The starting design is a nanobody that sits against a largely helical surface of an HTH arsR-type domain-containing protein from Chloroflexota.

Target sequence: MIDKCDISSVDEQTAGRVASLFESLSDPTRVRIISALVAGEVNVGDLVQAMGLSKSAISHQLRGLRDKRVIRARKKGRKVFISLDDEHISELFKRGLDHVCHE

Starting design: ELQLVESGGGLVQAGGSLTVSCAASGFTLGIDSMGWSRQAPGKERELVAYINSNGNANYEDTVKGRFTISRDNAKNTLYLQMNSLKPEDTAMYYCARFVIFPGLRTYWGQGTQVTVSG

Modelled complex:
Amino acid sequence: MIDKCDISSVDEQTAGRVASLFESLSDPTRVRIISALVAGEVNVGDLVQAMGLSKSAISHQLRGLRDKRVIRARKKGRKVFISLDDEHISELFKRGLDHVCHE
Amino acid sequence: ELQLVESGGGLVQAGGSLTVSCAASGFTLGIDSMGWSRQAPGKERELVAYINSNGNANYEDTVKGRFTISRDNAKNTLYLQMNSLKPEDTAMYYCARFVIFPGLRTYWGQGTQVTVSG
Repeated sequence: MIDKCDISSVDEQTAGRVASLFESLSDPTRVRIISALVAGEVNVGDLVQAMGLSKSAISHQLRGLRDKRVIRARKKGRKVFISLDDEHISELFKRGLDHVCHE
Repeated sequence: ELQLVESGGGLVQAGGSLTVSCAASGFTLGIDSMGWSRQAPGKERELVAYINSNGNANYEDTVKGRFTISRDNAKNTLYLQMNSLKPEDTAMYYCARFVIFPGLRTYWGQGTQVTVSG
């Protein structure tokens, strides 16, 4: 179960959790990975090709995103598929995109 | 209309060299990652090489050191220079464009045949 927090106050622990979430968007590679997932689940092999980076570089980034519960993974046979953990991640990305394209 | 048109395939003797090219139209080369895949008869299509928008190239182990992928953004063309060719390199070679946003999608050309005789 996900910890519930009091949205009427932001103590240091809650602020740290929010900061950690935004950290997932603080790197161009992670932002591009998230952008690939806004339309749905993708195969990791396809993502590696599309990102144009090495398999190890992408795997490293995916491990970090999974540890922060930004993405989740599932296996089907020998293939691994990834998706955004919830729709709030997609909303954060879209808000950031709108901001930088505005002005 | 978006198109990827491969050319430059042909028959070459083992140990020889060949360069295949991919002309892109309907979009600007250099924004997306692009690559080359190949498919031999009776086998699955396999990725051979890919190059990102910054020019960083990645290769499968079986071709590393022998093949070079490059892009010429002014000519809107992707290249694969193949050296030290072996009969097992015989395949249909396909150009690919990889799009990330708003959804992951791959666009393929029609392919160009490379045949390496021993």

Numbering runs sequentially along each chain. The binder's CDR1 and CDR2 hydrogen bond to the target backbone at A50, G52 and L53, where a helix ends in a loop. Its CDR3 lays hydrophobic side chains across target A36, V38, V42 and A50. All structures and binding effects here are computed predictions, not experimental findings. Each trial is compared with the reference, the best design so far.

## Trial 1: Y50→M

Binder Y50, in CDR2, rests on target G52 and L53 and hydrogen bonds to the L53 backbone. If we introduce Y50→M, does binding go down?

Result: No, predicted binding holds steady, and the reference keeps Y50. Methionine loses the hydrogen bond but touches target Q49 and G52, which may compensate.

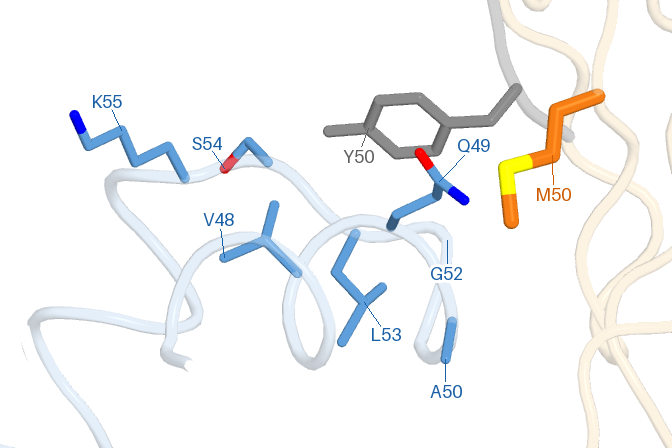
Y50→M beside target Q49, G52 and L53, with the old side chain gray, the new one orange and target residues blue. Dashes in these pictures mark polar contacts in a single prediction; the description keeps to bonds found in a majority of the models.

## Trial 2: N58→K

Binder N58, in CDR2, hydrogen bonds to the backbone of target G52. Is binding impaired by N58→K?

Result: Yes, it is predicted to be impaired, so N58 stays. The variant has no reliable pose, but lysine may be too long to replace the short amide.

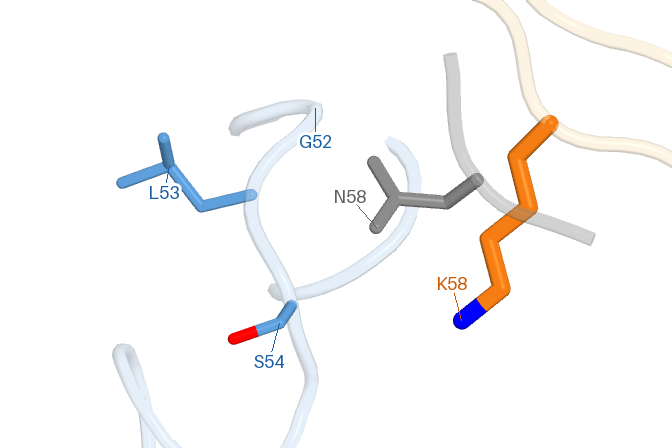
N58→K beside target G52, L53 and S54.

## Trial 3: I100→L

Binder I100, in CDR3, nestles against target A36, A50 and M51. Does binding survive I100→L intact?

Result: Yes, modelled binding is intact, and the reference is unchanged. Leucine keeps these contacts and reaches target R32, suggesting that the patch accepts either aliphatic shape at this size.

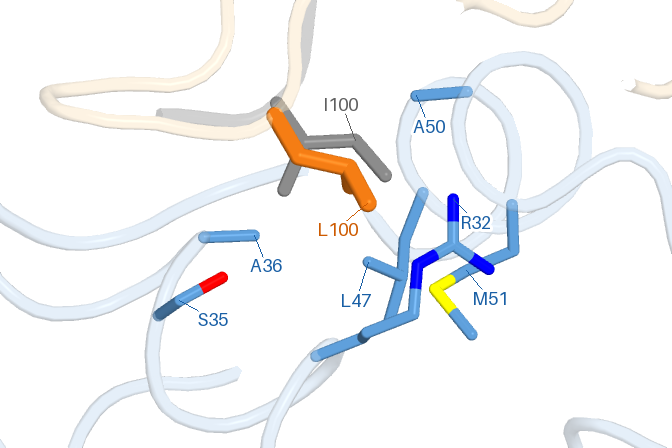
I100→L among target R32, A36, A50 and M51.

## Trial 4: I100→F

Phenylalanine would put a ring where binder I100 meets target A36, A50 and M51. If we make I100→F, do we lose affinity?

Result: Yes, predicted affinity falls, and I100 stays. The ring may fit less well, though the pose is too uncertain to show how.

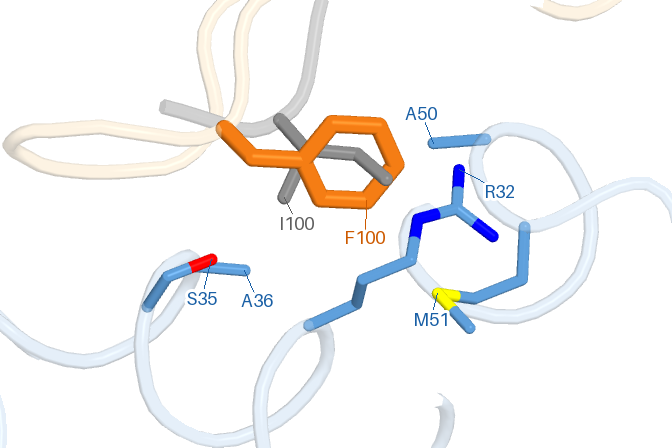
I100→F near target A36, A50 and M51.

## Trial 5: P102→L

Binder P102, in CDR3, only grazes target S35, V38 and A39. Would P102→L be a gain or a loss for binding?

Result: A predicted gain, and L102 enters the reference. Leucine contacts target V38, F93 and K94, partly taking over from binder F101. The binder backbone now hydrogen bonds to target S35 through L102 and G103, and to target A36 through L104. Removing proline, which is rigid and lacks a backbone NH, probably lets the loop settle against the helix.

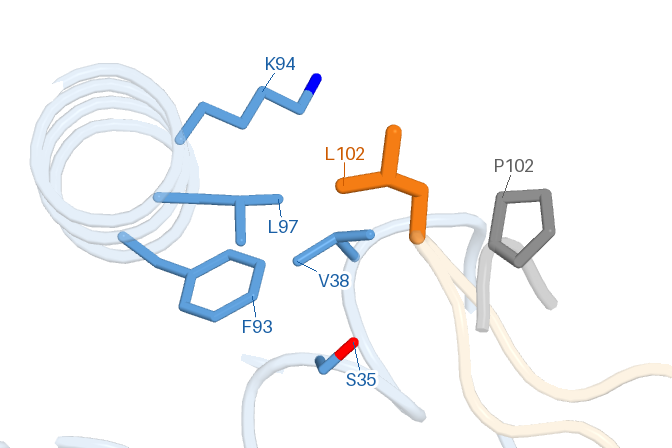
P102→L beside target S35, V38, F93 and K94.

## Trial 6: I100→S

Binder I100 now touches target R32, S35, A36, A50 and M51. Does I100→S strengthen binding?

Result: No, predicted binding gets far weaker, and I100 stays. No dependable pose emerges, but small, polar serine presumably leaves this mostly nonpolar patch uncovered.

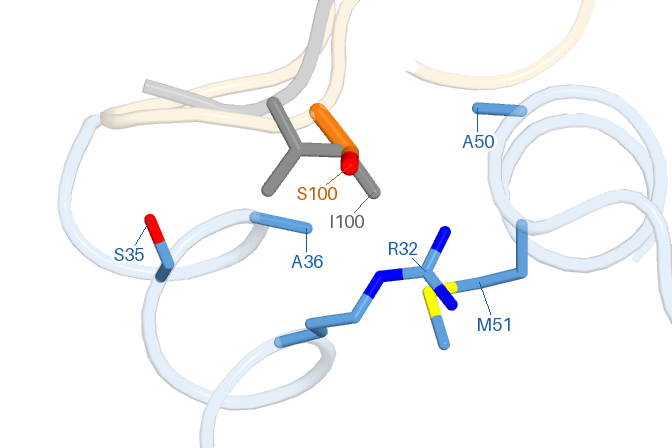
I100→S near target R32, S35, A36, A50 and M51.

## Trial 7: S33→Y

Binder S33, in CDR1, lies against target A50 and hydrogen bonds to the target backbone at Q49. If we introduce S33→Y, does binding go down?

Result: Yes, computed binding drops sharply, so S33 stays. The variant cannot be placed with confidence; tyrosine is probably too bulky for so close an approach.

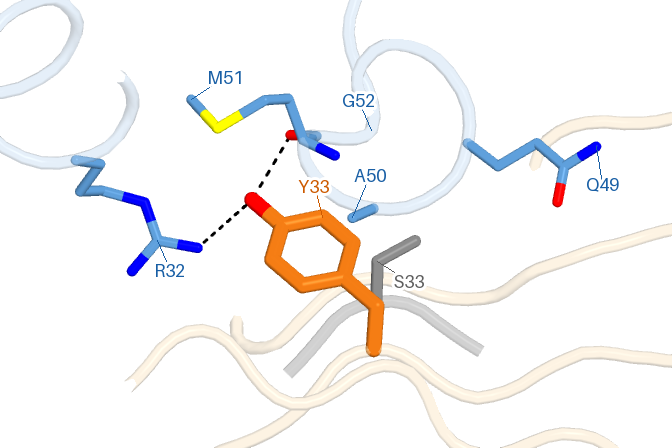
S33→Y beside target Q49, A50 and G52.

## Trial 8: L104→W

Binder L104, in CDR3, touches target A36, V42, D46 and A50 and shares a backbone hydrogen bond with A36. Is binding impaired by L104→W?

Result: Yes, predicted binding is severely impaired, and L104 stays. Crowding by the large indole is plausible, though there is no trustworthy pose to confirm it.

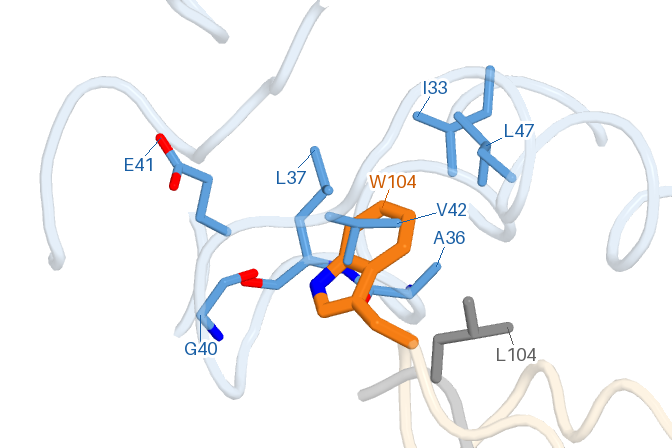
L104→W, laid onto the earlier design's pose, near target A36, L37, V42 and L47.

## Trial 9: Y50→L

Binder Y50 now rests on target Q49 and G52, still hydrogen bonding to the target backbone at L53. Does binding survive Y50→L intact?

Result: No, it is predicted to weaken, and Y50 stays. Leucine touches only target G52, and binder S33 loses its contacts. Methionine also lacks the hydrogen bond yet is tolerated, so leucine's shorter reach may be the problem.

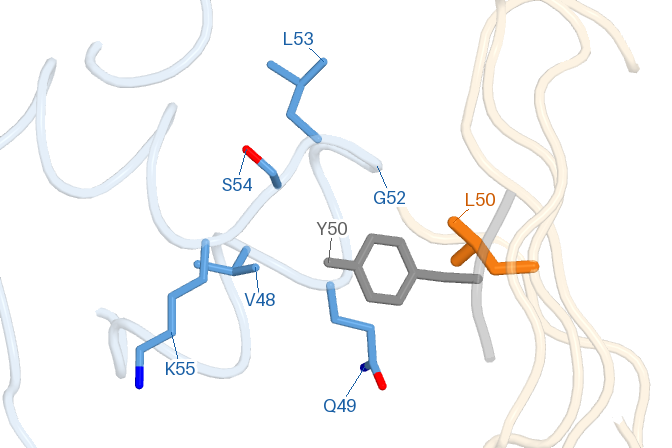
Y50→L beside target Q49, G52 and L53.

## Trial 10: Y50→W

Tryptophan would enlarge the ring that binder Y50 presents to target Q49, G52 and L53. If we make Y50→W, do we lose affinity?

Result: No, we gain predicted affinity, and W50 joins the reference. It keeps tyrosine's contacts, hydrogen bond included, and extends to target V48 and K55. Broader coverage probably helps, as may a new salt bridge between binder E44 and target K79.

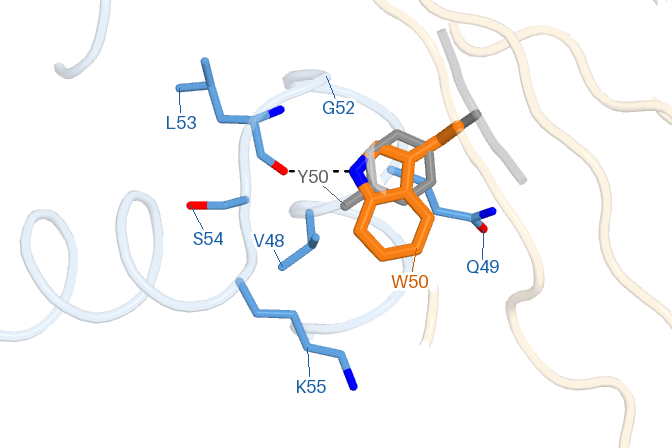
Y50→W among target V48, Q49, G52, L53 and K55.

## Trial 11: L102→I

Binder L102 touches target V38, and its backbone hydrogen bonds to target S35. Would L102→I be a gain or a loss?

Result: A loss in modelled binding, so L102 stays. Isoleucine contacts target V38 and L97, but the hydrogen bond shifts to binder F101 and the salt bridge to target K79 disappears. Branching next to the backbone may reshape the loop.

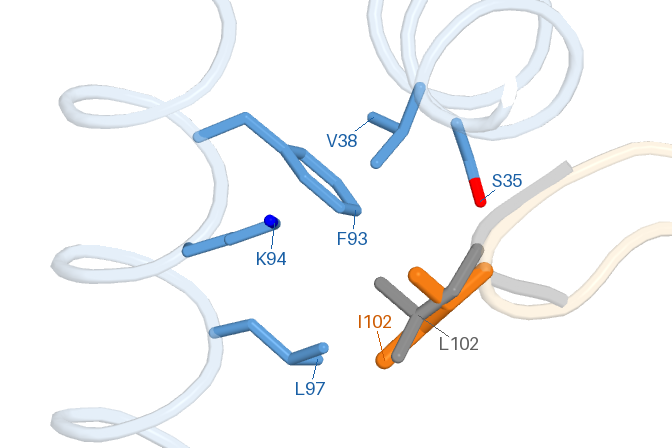
L102→I beside target S35, V38 and L97.

## Trial 12: S33→A

Binder S33 touches target A50 and now hydrogen bonds to the target backbone at A50 and G52. Does S33→A strengthen binding?

Result: No, binding is expected to be far weaker, and S33 stays. Alanine hardly reaches the target, and binder W50 loses contact with target Q49 and K55. Small size alone seems insufficient: the hydroxyl probably anchors this region.

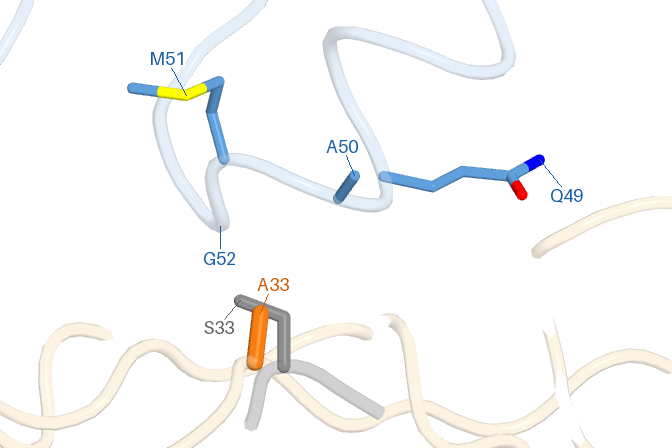
S33→A beside target Q49, A50, M51 and G52.

## Trial 13: L102→V

Valine would shorten binder L102, which meets target V38 and hydrogen bonds to target S35. If we introduce L102→V, does binding go down?

Result: Yes, predicted binding drops, and L102 stays. Valine still touches target V38, but the hydrogen bond moves and the salt bridge goes, as with isoleucine. Their shared beta branching is the likely cause.

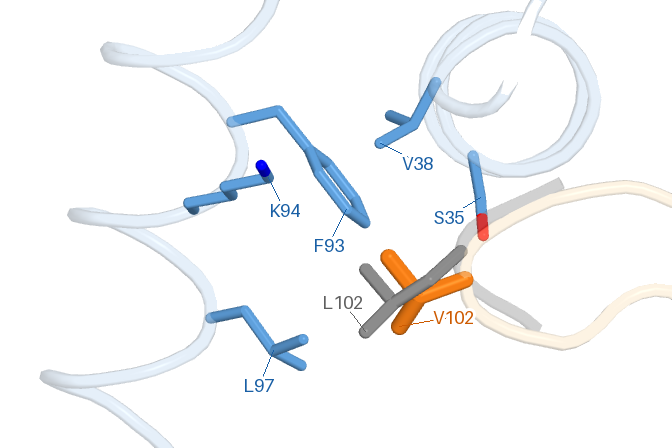
L102→V near target S35, V38 and F93.

## Trial 14: I100→V

Binder I100 lies against target R32, S35, A36 and A50. Is binding impaired by I100→V, which removes one carbon?

Result: Yes, predicted binding suffers greatly, so I100 stays. Valine no longer reaches target R32, binder W50 slips off target Q49 and K55, and the salt bridge to target K79 is lost. Underfilling this patch may unsettle the wider interface.

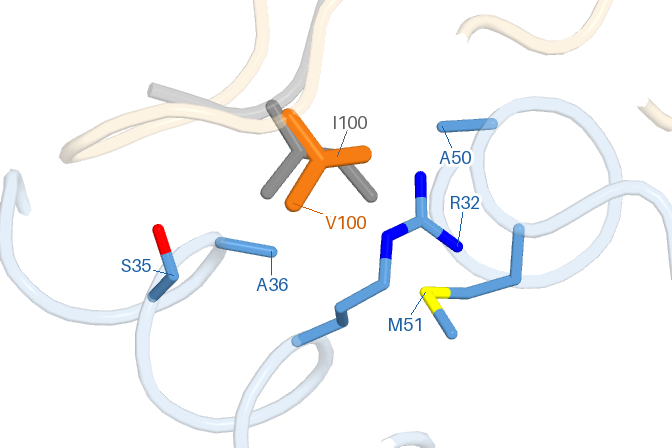
I100→V among target R32, S35, A36 and A50.

## Trial 15: L104→W

With W50 in the reference, binder L104 touches target V42, D46 and A50 and keeps its backbone bond to target A36. Does binding survive L104→W in this setting?

Result: No, computed binding weakens drastically, and L104 stays. The pose is again unresolved, consistent with too little room for tryptophan.

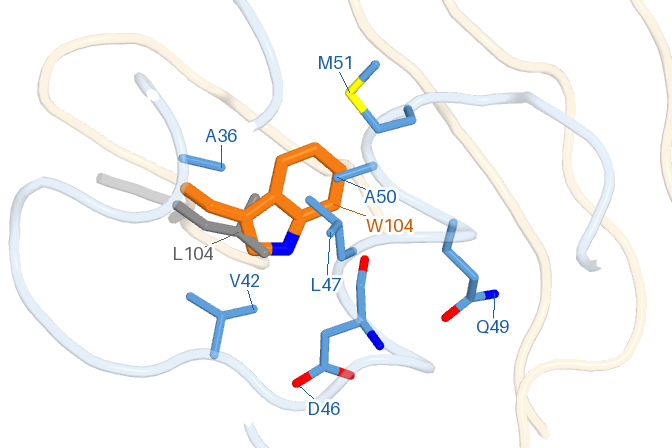
L104→W, laid onto the earlier design's pose, near target A36, V42, D46 and A50.

## Trial 16: G103→V

Binder G103, in CDR3, hydrogen bonds to target S35, backbone to backbone. If we make G103→V, do we lose affinity?

Result: Yes, predicted affinity falls steeply, and G103 stays. No clear pose is available, but the loop may need glycine's flexibility or small size to hug the helix.

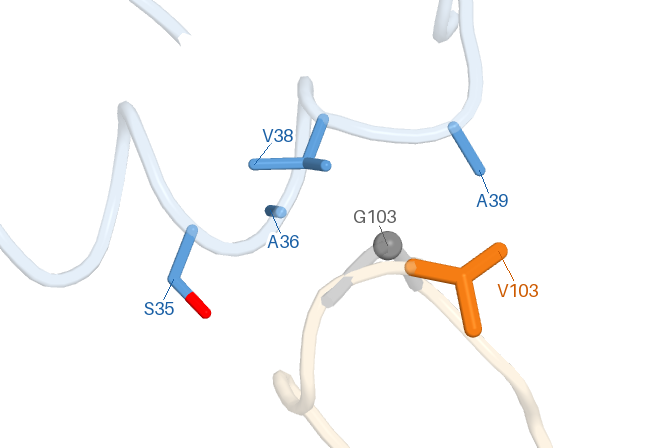
G103→V beside target S35, A36, V38 and A39.

## Trial 17: T106→I

Binder T106, in CDR3, makes no lasting contact with the target. Would T106→I be a gain or a loss for binding?

Result: A large predicted gain, and I106 joins the reference. Isoleucine leans on target D46. Target Q49 gains hydrogen bonds with binder framework residues W36 and S37, and with binder S33, which gives up its bond to target A50. The added nonpolar bulk may seat the whole binder better against this helix.

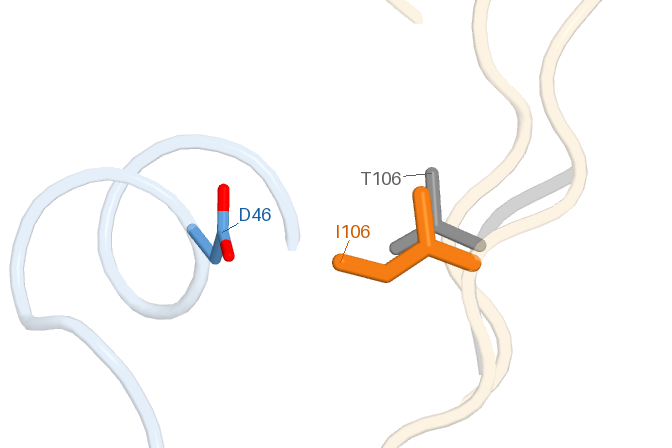
T106→I beside target D46.

## Trial 18: L102→Q

Binder L102 now rests on target V38 and F93. Does L102→Q strengthen binding?

Result: No, predicted binding stays about the same, and the reference keeps L102. Glutamine touches target L97 instead. Like leucine, it is unbranched at the beta carbon, so backbone freedom may matter more here than hydrophobicity.

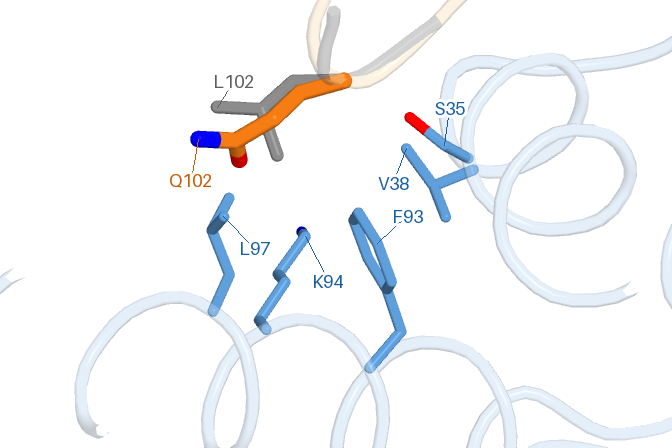
L102→Q near target V38, F93 and L97.

## Trial 19: I100→F

In the current reference, binder I100 still contacts target R32, S35, A36 and A50. If we introduce I100→F here, does binding go down?

Result: Yes, modelled binding drops, so I100 stays. Phenylalanine trades target S35 for M51, and binder L104 loses contact with target D46. The ring seems to fit only by disturbing its neighbours.

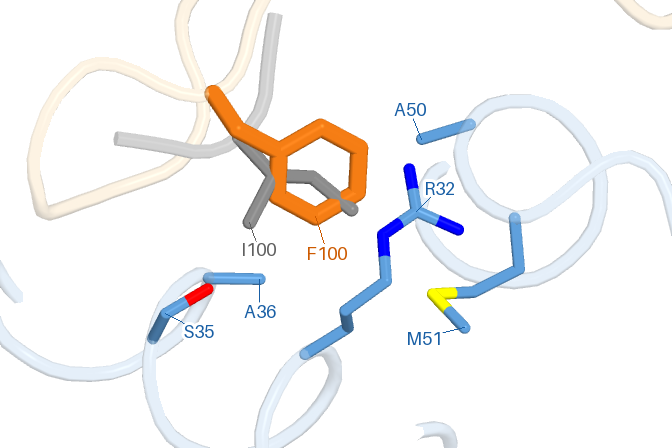
I100→F among target R32, S35, A36, A50 and M51.

## What does this target want from a binder?

The best design carries Y50→W/P102→L/T106→I. It has a confidently modelled interface and is predicted to bind far better than the start.

Final design: ELQLVESGGGLVQAGGSLTVSCAASGFTLGIDSMGWSRQAPGKERELVAWINSNGNANYEDTVKGRFTISRDNAKNTLYLQMNSLKPEDTAMYYCARFVIFLGLRIYWGQGTQVTVSG

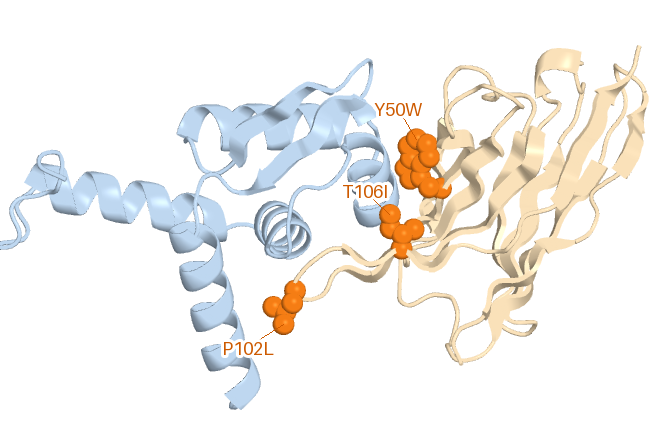
The final complex, with the target pale blue, the binder pale orange and the side chains of Y50→W/P102→L/T106→I as orange spheres.

The predictions favor a binder that grips exposed target backbone and surrounds those hydrogen bonds with well-fitted side chains. Around target Q49 to L53, that means a small hydroxyl at binder position 33, a broad aromatic hydrogen bond donor at 50 and a short amide at 58. Binder E44 and E60 form salt bridges with target K79 and K55, though no trial tests them directly.

In CDR3, the predictions favor isoleucine or leucine at 100, leucine or glutamine at 102, glycine at 103, leucine at 104 and isoleucine at 106. They disfavor proline or beta branching at 102, phenylalanine at 100, leucine at 50 and lysine at 58. The largest predicted losses come from shrinking binder position 100, replacing serine 33 with alanine or tyrosine, and adding bulk at 103 or 104.